The target was the anti-sigma factor antagonist from Desulfatibacillum.

Target sequence: MSVRTRHEKYGEIAVIHAPERLRADESGEFRQTLKEIVDQGINRLVVDLSETTAMDSSGLGALVSRIAVTRQNGGDVRLAGCNETVNSLLEITHLDQVFESFDDVKEAVESFS

Starting nanobody, numbered sequentially along the chain like the target: QVQLQESGGGLVQAGDSLRLSCTTSGSTFRIKQTGWFRQAPGEEREFGASIASRGGTLYADSVKGRFTISRDNAKNTVYLQMNSLKAEDTAVYYCAAANWFSSRKAEKYDYWGQGTQVTVSS

Computed backbone of the complex, before any changes:
């Protein structure tokens, strides 16, 4: 178990693993991790939500926090592994129109090719 | 309602190229992904390639490197450029569109064209 958000680099793509719960308590550290990756010059991000079973408005805010800057730099933030609960939240908030989302991390990473 | 119309199928020789087109019309604002599936006689419908709203692409392993999916937004058209065609590429090719987030699974696609036959002779 870790307080820090787990992530890996694959060339110019970063994969960031969201925790089981991405709510107020988790969102600050998650947001900071995305910021640090983008500050290092990586603008193609995959957020792995496959283990995420609970999310609130703070978590959604963290997910969108780097969209503008990554897109400005020719990249994107793409989602992977969302369950029905997460998909429903994205639809209700109209963030389904903001994100590209894929069945799993492999597909999301491949989508950048 | 969304309508999809495929064109560009035909009979070609192995090694040849062919470009399929899929024109969309209707209420397209909810479409998250447009793609191509194919079905050979006696087989289940198989994912080929897809393109998402911001240009993210997916390919089946069997076509990766040979097929290229692209989109012309001005013409509401998605293309499948098929190069180095093989006999096993023979199938009816279906254009499909999804309101869902991106998927390789046919059951996640909401709208389907009628299909266009591609036959690759040896």
């Amino acid at each position: 178990m870790s307080v820090r958000t787990r992530h890996e680099k694959y060339g110019e793509i970063a994969v960031i693993h969201a925790p089981e719960r991405l709510r107020a308590d988790e969102s600050g550290e998650f947001r900071q991790t995305l910021k640090e990756i983008v500050d290092q010059g990586i603008n193609r991000l995959v957020v792995d939500l496959s283990e995420t079973t609970a999310m609130d408005s703070s978590g959604l805010g963290a997910l969108v926090s780097r969209i503008a800057v990554t897109r400005q730099n020719g990249g994107d933030v793409r989602l992977a592994g969302c369950n029905e609960t997460v998909n429903s939240l994205l639809e209700i908030t109209h963030l389904d129109q903001v994100f590209e989302s894929f069945d799993d991390v492999k597909e999301a990473v491949e989508s950048f090719s | 309602q969304v309508q999809l119309q495929e064109s560009g199928g035909g009979l070609v020789q192995a090694g040849d190229s062919l470009r399929l087109s899929c024109t969309t019309s209707g209420s397209t604002f909810r479409i998250k992904q447009t793609g191509w599936f194919r079905q050979a006689p006696g087989e289940e419908r198989e994912f080929g390639a897809s393109i998402a709203s911001r240009g993210g692409t997916l390919y089946a392993d069997s076509v990766k490197g040979r097929f290229t999916i692209s989109r012309d937004n001005a013409k509401n058209t998605v293309y499948l450029q098929m190069n180095s065609l093989k006999a096993e590429d023979t199938a009816v090719y279906y254009c499909a569109a999804a309101n869902w987030f991106s998927s390789r699974k046919a059951e996640k696609y909401d709208y389907w064209g009628q299909g266009t036959q591609v036959t690759v002779s040896s």

All structures and binding effects described here were computed, not observed in experiments.

The first candidate carried T57W in CDR2, where the binder's Thr57 made a backbone-to-backbone hydrogen bond with the target's Ser111. Predicted binding by this variant trailed far behind that of the starting design, which remained the running best. No reliable pose emerged. A bond between backbones requires a close approach, and a bulky indole may not have fitted so near the target's helix.

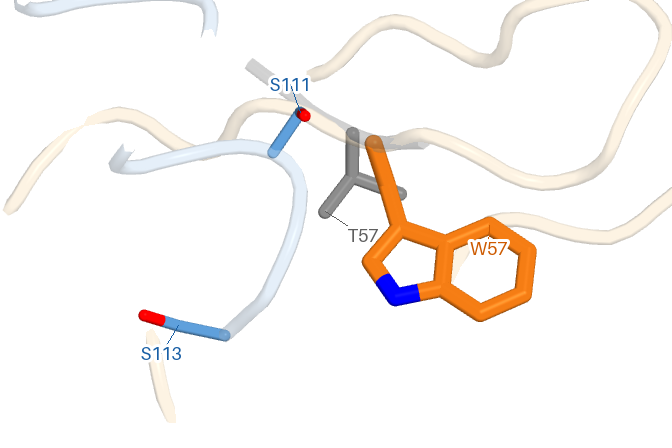
The T57W mutation beside the target's Ser111 and Ser113, with the old side chain in gray, the new one in orange and target residues in blue. Here and below, any dashes link polar atoms that lie close in one sampled model; the text counts only contacts that most of the models share.

Q33V changed a CDR1 glutamine that had no consistent contact with the target. Predicted affinity rose, and this candidate became the running best. Val33 made no consistent contact either, but CDR3 rearranged: the binder's Trp100 gained packing against the target's Asp96, while the binder's Phe101 lost its contacts with Leu90 and Asp96. The benefit was probably indirect, perhaps because a compact, branched side chain supported the loops differently.

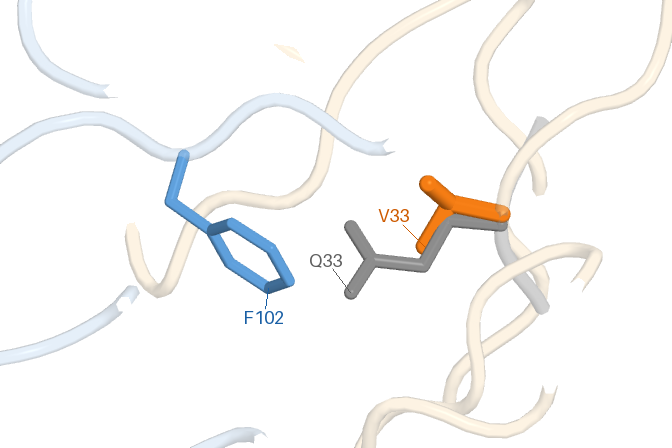
The Q33V mutation, shown with the target's Phe102.

S53A+W100N altered both CDR2 and CDR3. The binder's Ser53 had hydrogen-bonded through its backbone to the target's Glu100, and Trp100 had rested against the target's Asn87 and Asp96. Introduced into the running best, the pair produced a loss in predicted binding. Ala53 kept the backbone bond, which needs no hydroxyl, whereas Asn100 only grazed the target's Glu91. Losing the broad tryptophan surface was the likelier cause, although neither mutation was tested alone.

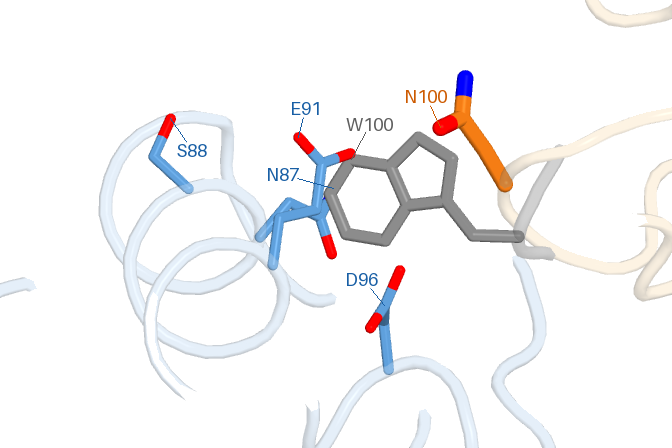
The W100N mutation among the target's Asn87, Ser88, Glu91 and Asp96.

W100S+R104Y replaced the same tryptophan along with the binder's Arg104. That CDR3 arginine formed salt bridges with the target's helical Glu107 and Glu110, while lying near the like-charged Lys106. Swapping in these mutations left a weaker predicted binder. Ser100 had no lasting contact. Tyr104 still packed on Glu107 and hydrogen-bonded to both glutamates, but a neutral ring cannot form salt bridges. New contacts elsewhere, including a backbone bond from the binder's Ser102 to the target's Asp103, apparently did not offset the missing indole, the missing charge, or both.

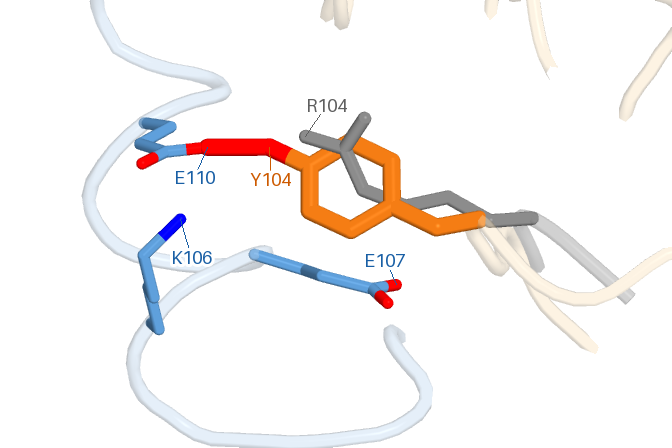
The R104Y mutation with the target's Lys106, Glu107 and Glu110.

A52K+R54Q fell within CDR2. The binder's Ala52 packed against the target's Glu100. Arg54 packed there too, bonded to it through the backbone and formed a salt bridge with the target's Asp76, while also lying against the like-charged Arg71. According to the prediction, the pair made the binder far worse at holding the target, and no credible pose was found. Lysine might seem a natural partner for glutamate, but the space occupied by a methyl group may have been too small for it. This candidate alone could not separate such crowding from the loss of arginine.

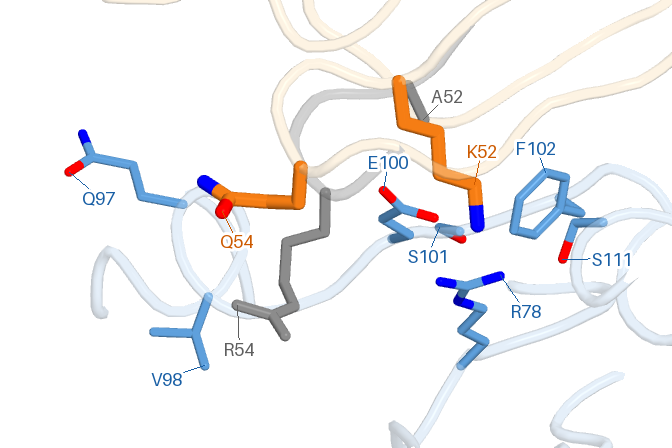
The A52K+R54Q variant laid onto the earlier design's pose, near target residues including Arg78, Val98 and Glu100.

K105H changed a CDR3 lysine that only brushed the target's Asp103. Predicted binding by this variant fell short of that of the running best. His105 brushed the same residue, so the contacts did not explain the drop. Possibly the lysine's charge had attracted this acidic part of the target from a distance, as a mostly neutral histidine would not.

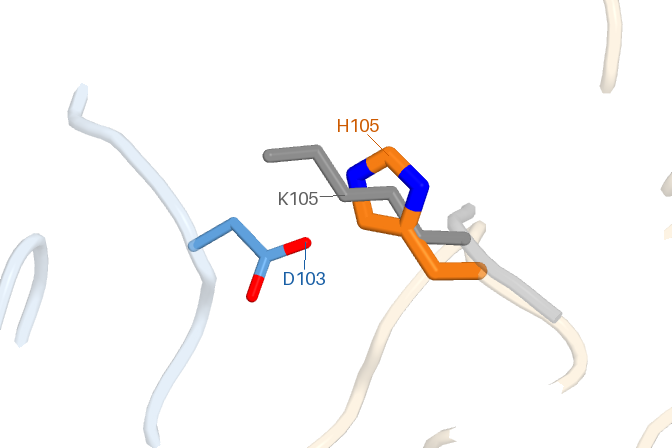
The K105H mutation near the target's Asp103.

G56R put a long side chain on a CDR2 glycine whose backbone hydrogen-bonded to the target's Glu100. With this change, predicted affinity fell steeply. Arg56 did form a salt bridge with Glu100, but it sat near the target's positive Arg78, and the backbone bond at position 56 disappeared. The binder's Ala52 also lost its packing on Glu100, and Arg54 lost both its backbone bond to that residue and its packing on Arg71. Despite some added CDR3 contacts, the new salt bridge seemed a poor trade for the loop's close fit.

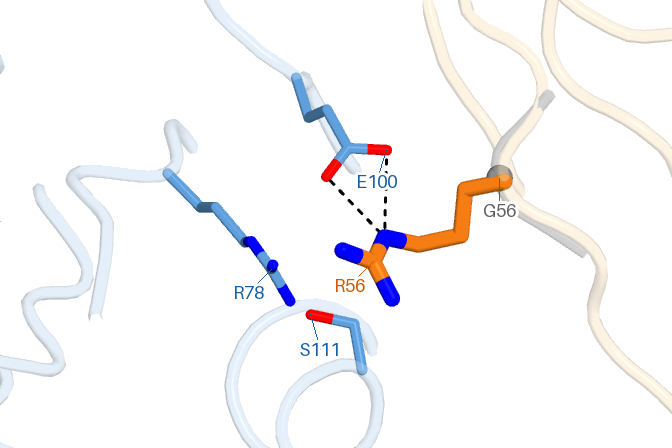
The G56R mutation with the target's Arg78, Glu100 and Ser111, the old binder laid onto the new pose.

L58K+W100L replaced two hydrophobic binder residues. Leu58 in CDR2 had nestled against the target's Phe102, Glu107 and Ser111, and Trp100 against Asn87 and Asp96. Together the mutations produced a large loss in predicted binding, leaving no dependable pose. Lysine may have brought an unwelcome charge to the phenylalanine ring, and leucine may have covered too little of the tryptophan's site. Their separate effects remained unknown.

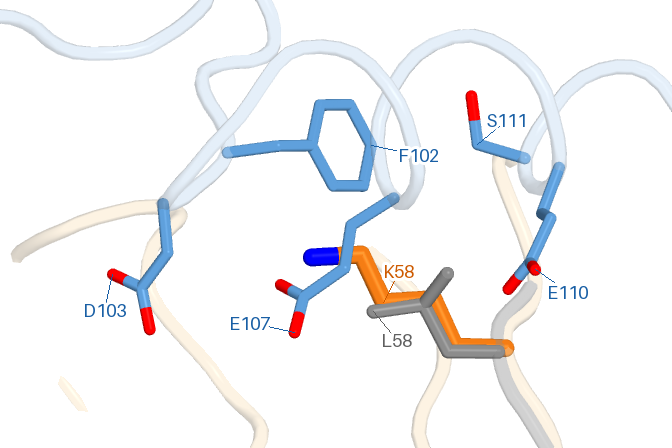
The L58K mutation laid onto the earlier design's pose, with the target's Phe102, Asp103, Glu107, Glu110 and Ser111.

K32R+F101G paired a CDR1 mutation with one in CDR3. In the running best, the binder's Lys32 lay against the target's Gln97, and Phe101 against the target's Ser101. Swapping in the pair gave a stronger predicted binder, which became the running best. Arg32 kept the Gln97 contact, while Gly101 scarcely reached Ser101. The binder's Lys108 gained a salt bridge with the target's Asp103, although Leu58 lost touch with Ser111. In this design Trp100 hydrogen-bonded to the target's Asn87 and packed against Asn87, Leu90, Asp96, Phe99 and Ser101. Removing the neighboring ring may have let the tryptophan settle, but the arginine could also have contributed.

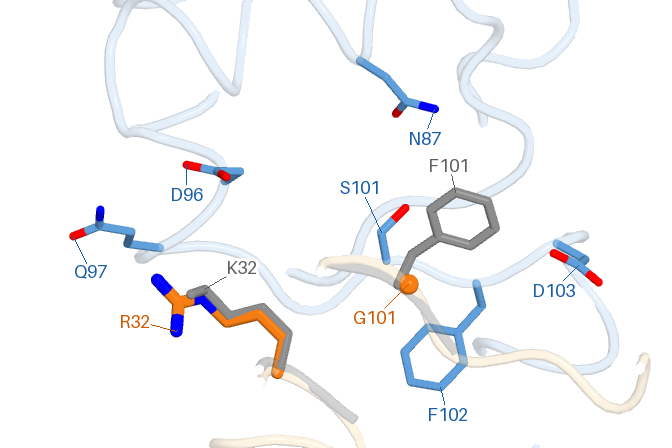
The K32R+F101G mutations with target residues including Asp96, Gln97, Ser101 and Phe102.

G101L restored bulk where the binder's glycine made only glancing contact with the target's Ser101. According to the prediction, it made the binder about as good at holding the target as before, and it was not kept. Leu101 packed on the target's Ser101 and Phe102, and the binder's Leu58 regained Ser111. However, Lys108 lost its salt bridge, and Trp100 switched its hydrogen bond from the target's Asn87 to Glu91. Gains and losses seemed to cancel, and glycine was evidently not essential here.

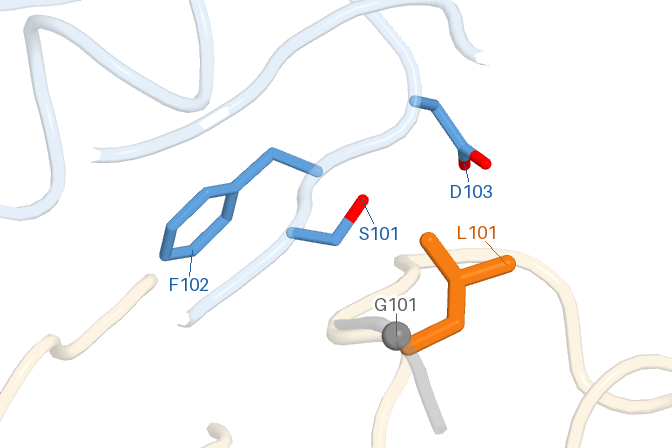
The G101L mutation beside the target's Ser101, Phe102 and Asp103.

R54Q came next on its own, removing the binder arginine that paired with the target's Asp76 and packed on Arg71 and Glu100. Predicted binding by this variant resembled that of the running best, which stayed in place. Gln54 preserved the packing and the backbone bond to Glu100, and added a backbone bond to the target's Arg78. Losing the salt bridge may have been balanced by relief from repulsion with Arg71. This pointed to A52K as the main problem in A52K+R54Q, although that pair had been made in an earlier design.

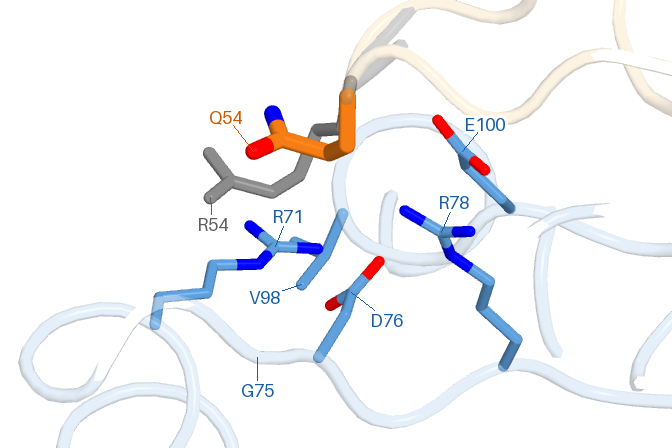
The R54Q mutation among target residues including Arg71, Asp76, Arg78 and Glu100.

R32P+L58M changed the binder's Arg32, which touched the target's Gln97, and Leu58, which touched Phe102 and Glu107. Predicted affinity dropped sharply. Met58 retained the leucine's contacts, but Pro32 made no stable contact. The binder's Trp100 shifted toward the target's Glu91, losing its hydrogen bond to Asn87 and its packing on Ser101. Proline restricts the backbone and may have distorted CDR1 and the adjacent CDR3, though a cost from methionine could not be excluded.

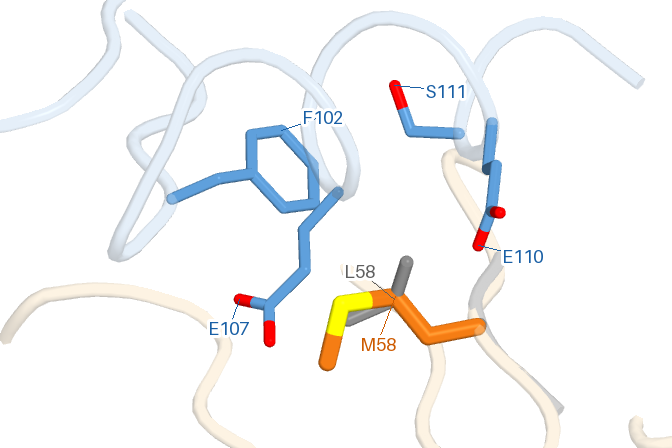
The L58M mutation with the target's Phe102, Glu107, Glu110 and Ser111.

A52S added just a hydroxyl to the binder alanine that packed on the target's Glu100. Introduced into the running best, it produced a large loss in predicted binding. Ser52 hydrogen-bonded to Glu100, but the backbone bonds from the binder's Gly55 and Gly56 to that glutamate vanished, as did the bond between Trp100 and the target's Asn87. The hydroxyl probably competed with the loop backbone for the glutamate or nudged it out of position. As with G56R, a new side-chain interaction came at the expense of an existing network.

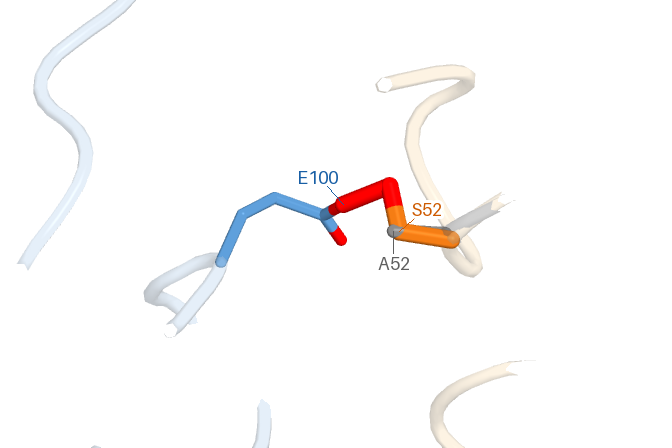
The A52S mutation next to the target's Glu100.

A52K+W100Q combined a change at that alanine, still packed on the target's Glu100, with replacement of the tryptophan that spanned Asn87, Leu90, Asp96, Phe99 and Ser101. The swap left a far weaker predicted binder with no trustworthy pose. Lysine again may have crowded the CDR2 site, while glutamine could offer hydrogen bonds but little of the indole's nonpolar surface. Either might have been enough.

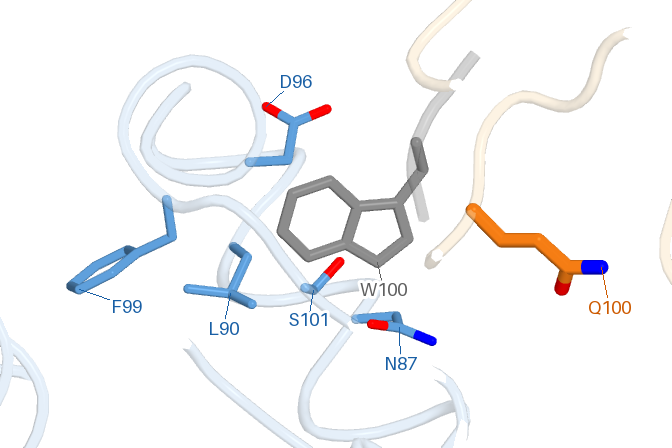
The W100Q mutation with the target's Asn87, Leu90, Asp96, Phe99 and Ser101.

S102V+S103N altered adjacent CDR3 serines. The binder's Ser102 made a backbone-to-backbone bond with the target's Ser101 and packed on Phe102, while Ser103 hydrogen-bonded to the target's Asp103. According to the prediction, the pair made the binder much worse at holding the target. Yet Val102 and Asn103 kept those interactions, and only the salt bridge from the binder's Lys108 to Asp103 disappeared. G101L had lost that bridge without a net penalty, so the contacts explained little. The larger side chains may have strained the loop.

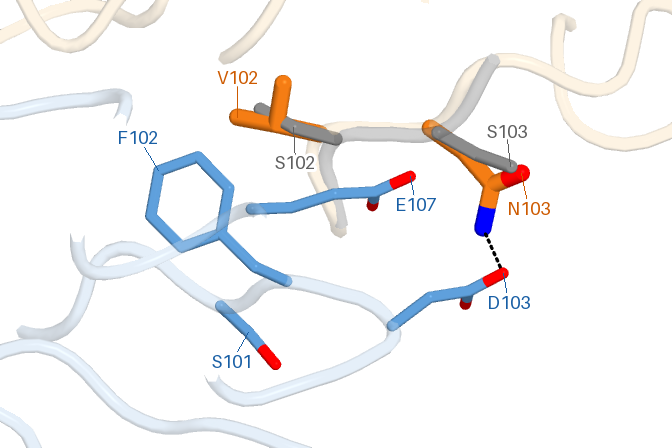
The S102V+S103N mutations with the target's Ser101, Phe102, Asp103 and Glu107.

R54S+W100R removed the binder's Arg54 from the target's Arg71, Asp76 and Glu100, and Trp100 from its site around Leu90 and Phe99. Predicted binding by this variant lagged far behind that of the running best. Ser54 still contacted Glu100, but the binder's Gly56 and Thr57 lost their backbone bonds to Glu100 and Ser111, respectively. Arg100 formed salt bridges with the target's Glu84 and Glu91, retaining only Asn87 from the tryptophan's packing partners. Exposed charge pairs probably could not replace that packing, and the short serine may also have unsettled CDR2.

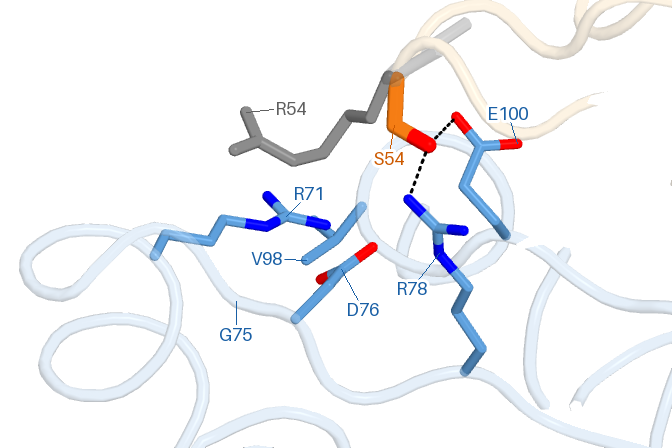
The R54S mutation among target residues including Arg71, Asp76, Arg78 and Glu100.

G55N+R104K changed the binder's Gly55, whose backbone bonded to the target's Glu100, and Arg104, which formed salt bridges with Glu107 and Glu110. Predicted affinity increased, making this candidate the running best. Asn55 preserved the backbone bond. Lys104 kept the packing on Glu107 and the salt bridge with Glu110, but gave up the bridge with Glu107. Elsewhere, the binder's Arg54 gained a backbone bond to the target's Arg78, and Leu58 again reached Ser111. Asparagine can adopt many of the turn conformations open to glycine and may have steadied CDR2, while lysine preserved the positive charge. Neither could be credited individually.

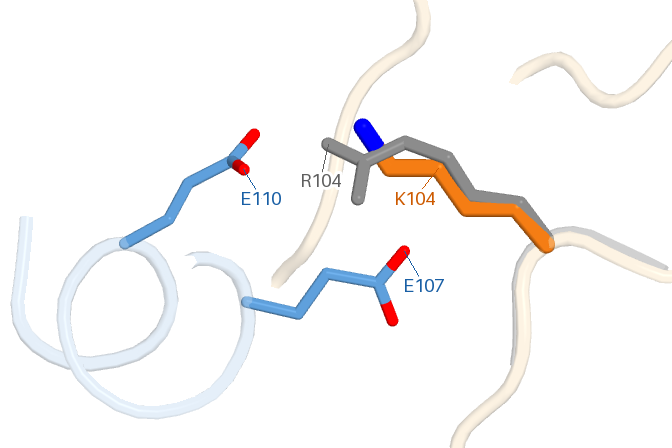
The R104K mutation with the target's Glu107 and Glu110.

That candidate was the best overall. It carried K32R+Q33V+G55N+F101G+R104K and was predicted to bind far better than the starting design, with a confidently modelled interface.

Final sequence: QVQLQESGGGLVQAGDSLRLSCTTSGSTFRIRVTGWFRQAPGEEREFGASIASRNGTLYADSVKGRFTISRDNAKNTVYLQMNSLKAEDTAVYYCAAANWGSSKKAEKYDYWGQGTQVTVSS

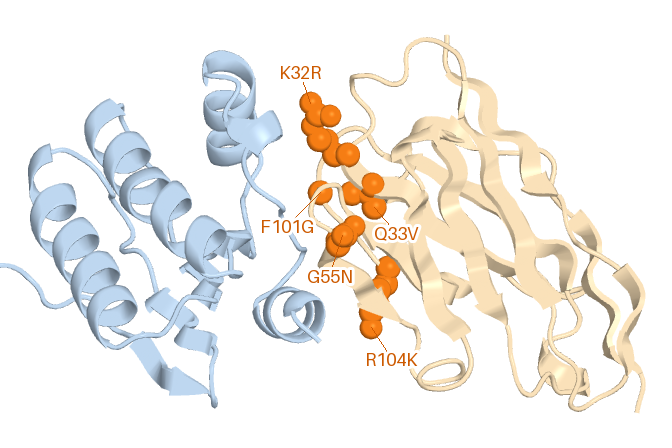
The whole final complex, with the target in pale blue, the binder in pale orange and side chains that differ from the start as orange spheres.

Taken together, the predictions favored a binder whose CDR2 backbone cradled the target's Glu100 through positions 54 to 56. That arrangement suited a small, nonpolar Ala52 and a bare Gly56, with asparagine accepted at 55 and a long arginine or glutamine at 54. Thr57 and a hydrophobic Leu58 extended the interface toward the target's Ser111 and Phe102.

In CDR3, the predictions favored a large aromatic Trp100 against the target's Leu90, Phe99 and their neighbors. Every candidate that replaced it fared worse, though each also carried another mutation. Position 101 accepted glycine or leucine, and small serines were preferred at 102 and 103, along the target's Ser101 to Asp103. Lysines at 104, 105 and 108 complemented the acidic patch of Asp103, Glu107 and Glu110. In CDR1, the best design had Arg30 paired with the target's Glu91, Arg32 against Gln97, and a valine at 33 that seemed to help indirectly.

The predictions argued against bulk at binder positions 56 and 57, serine or lysine at 52, histidine at 105 and, less certainly, proline at 32 or lysine at 58. Above all, they disfavored gaining a salt bridge or side-chain hydrogen bond at the cost of the backbone bonds and aromatic packing already in place.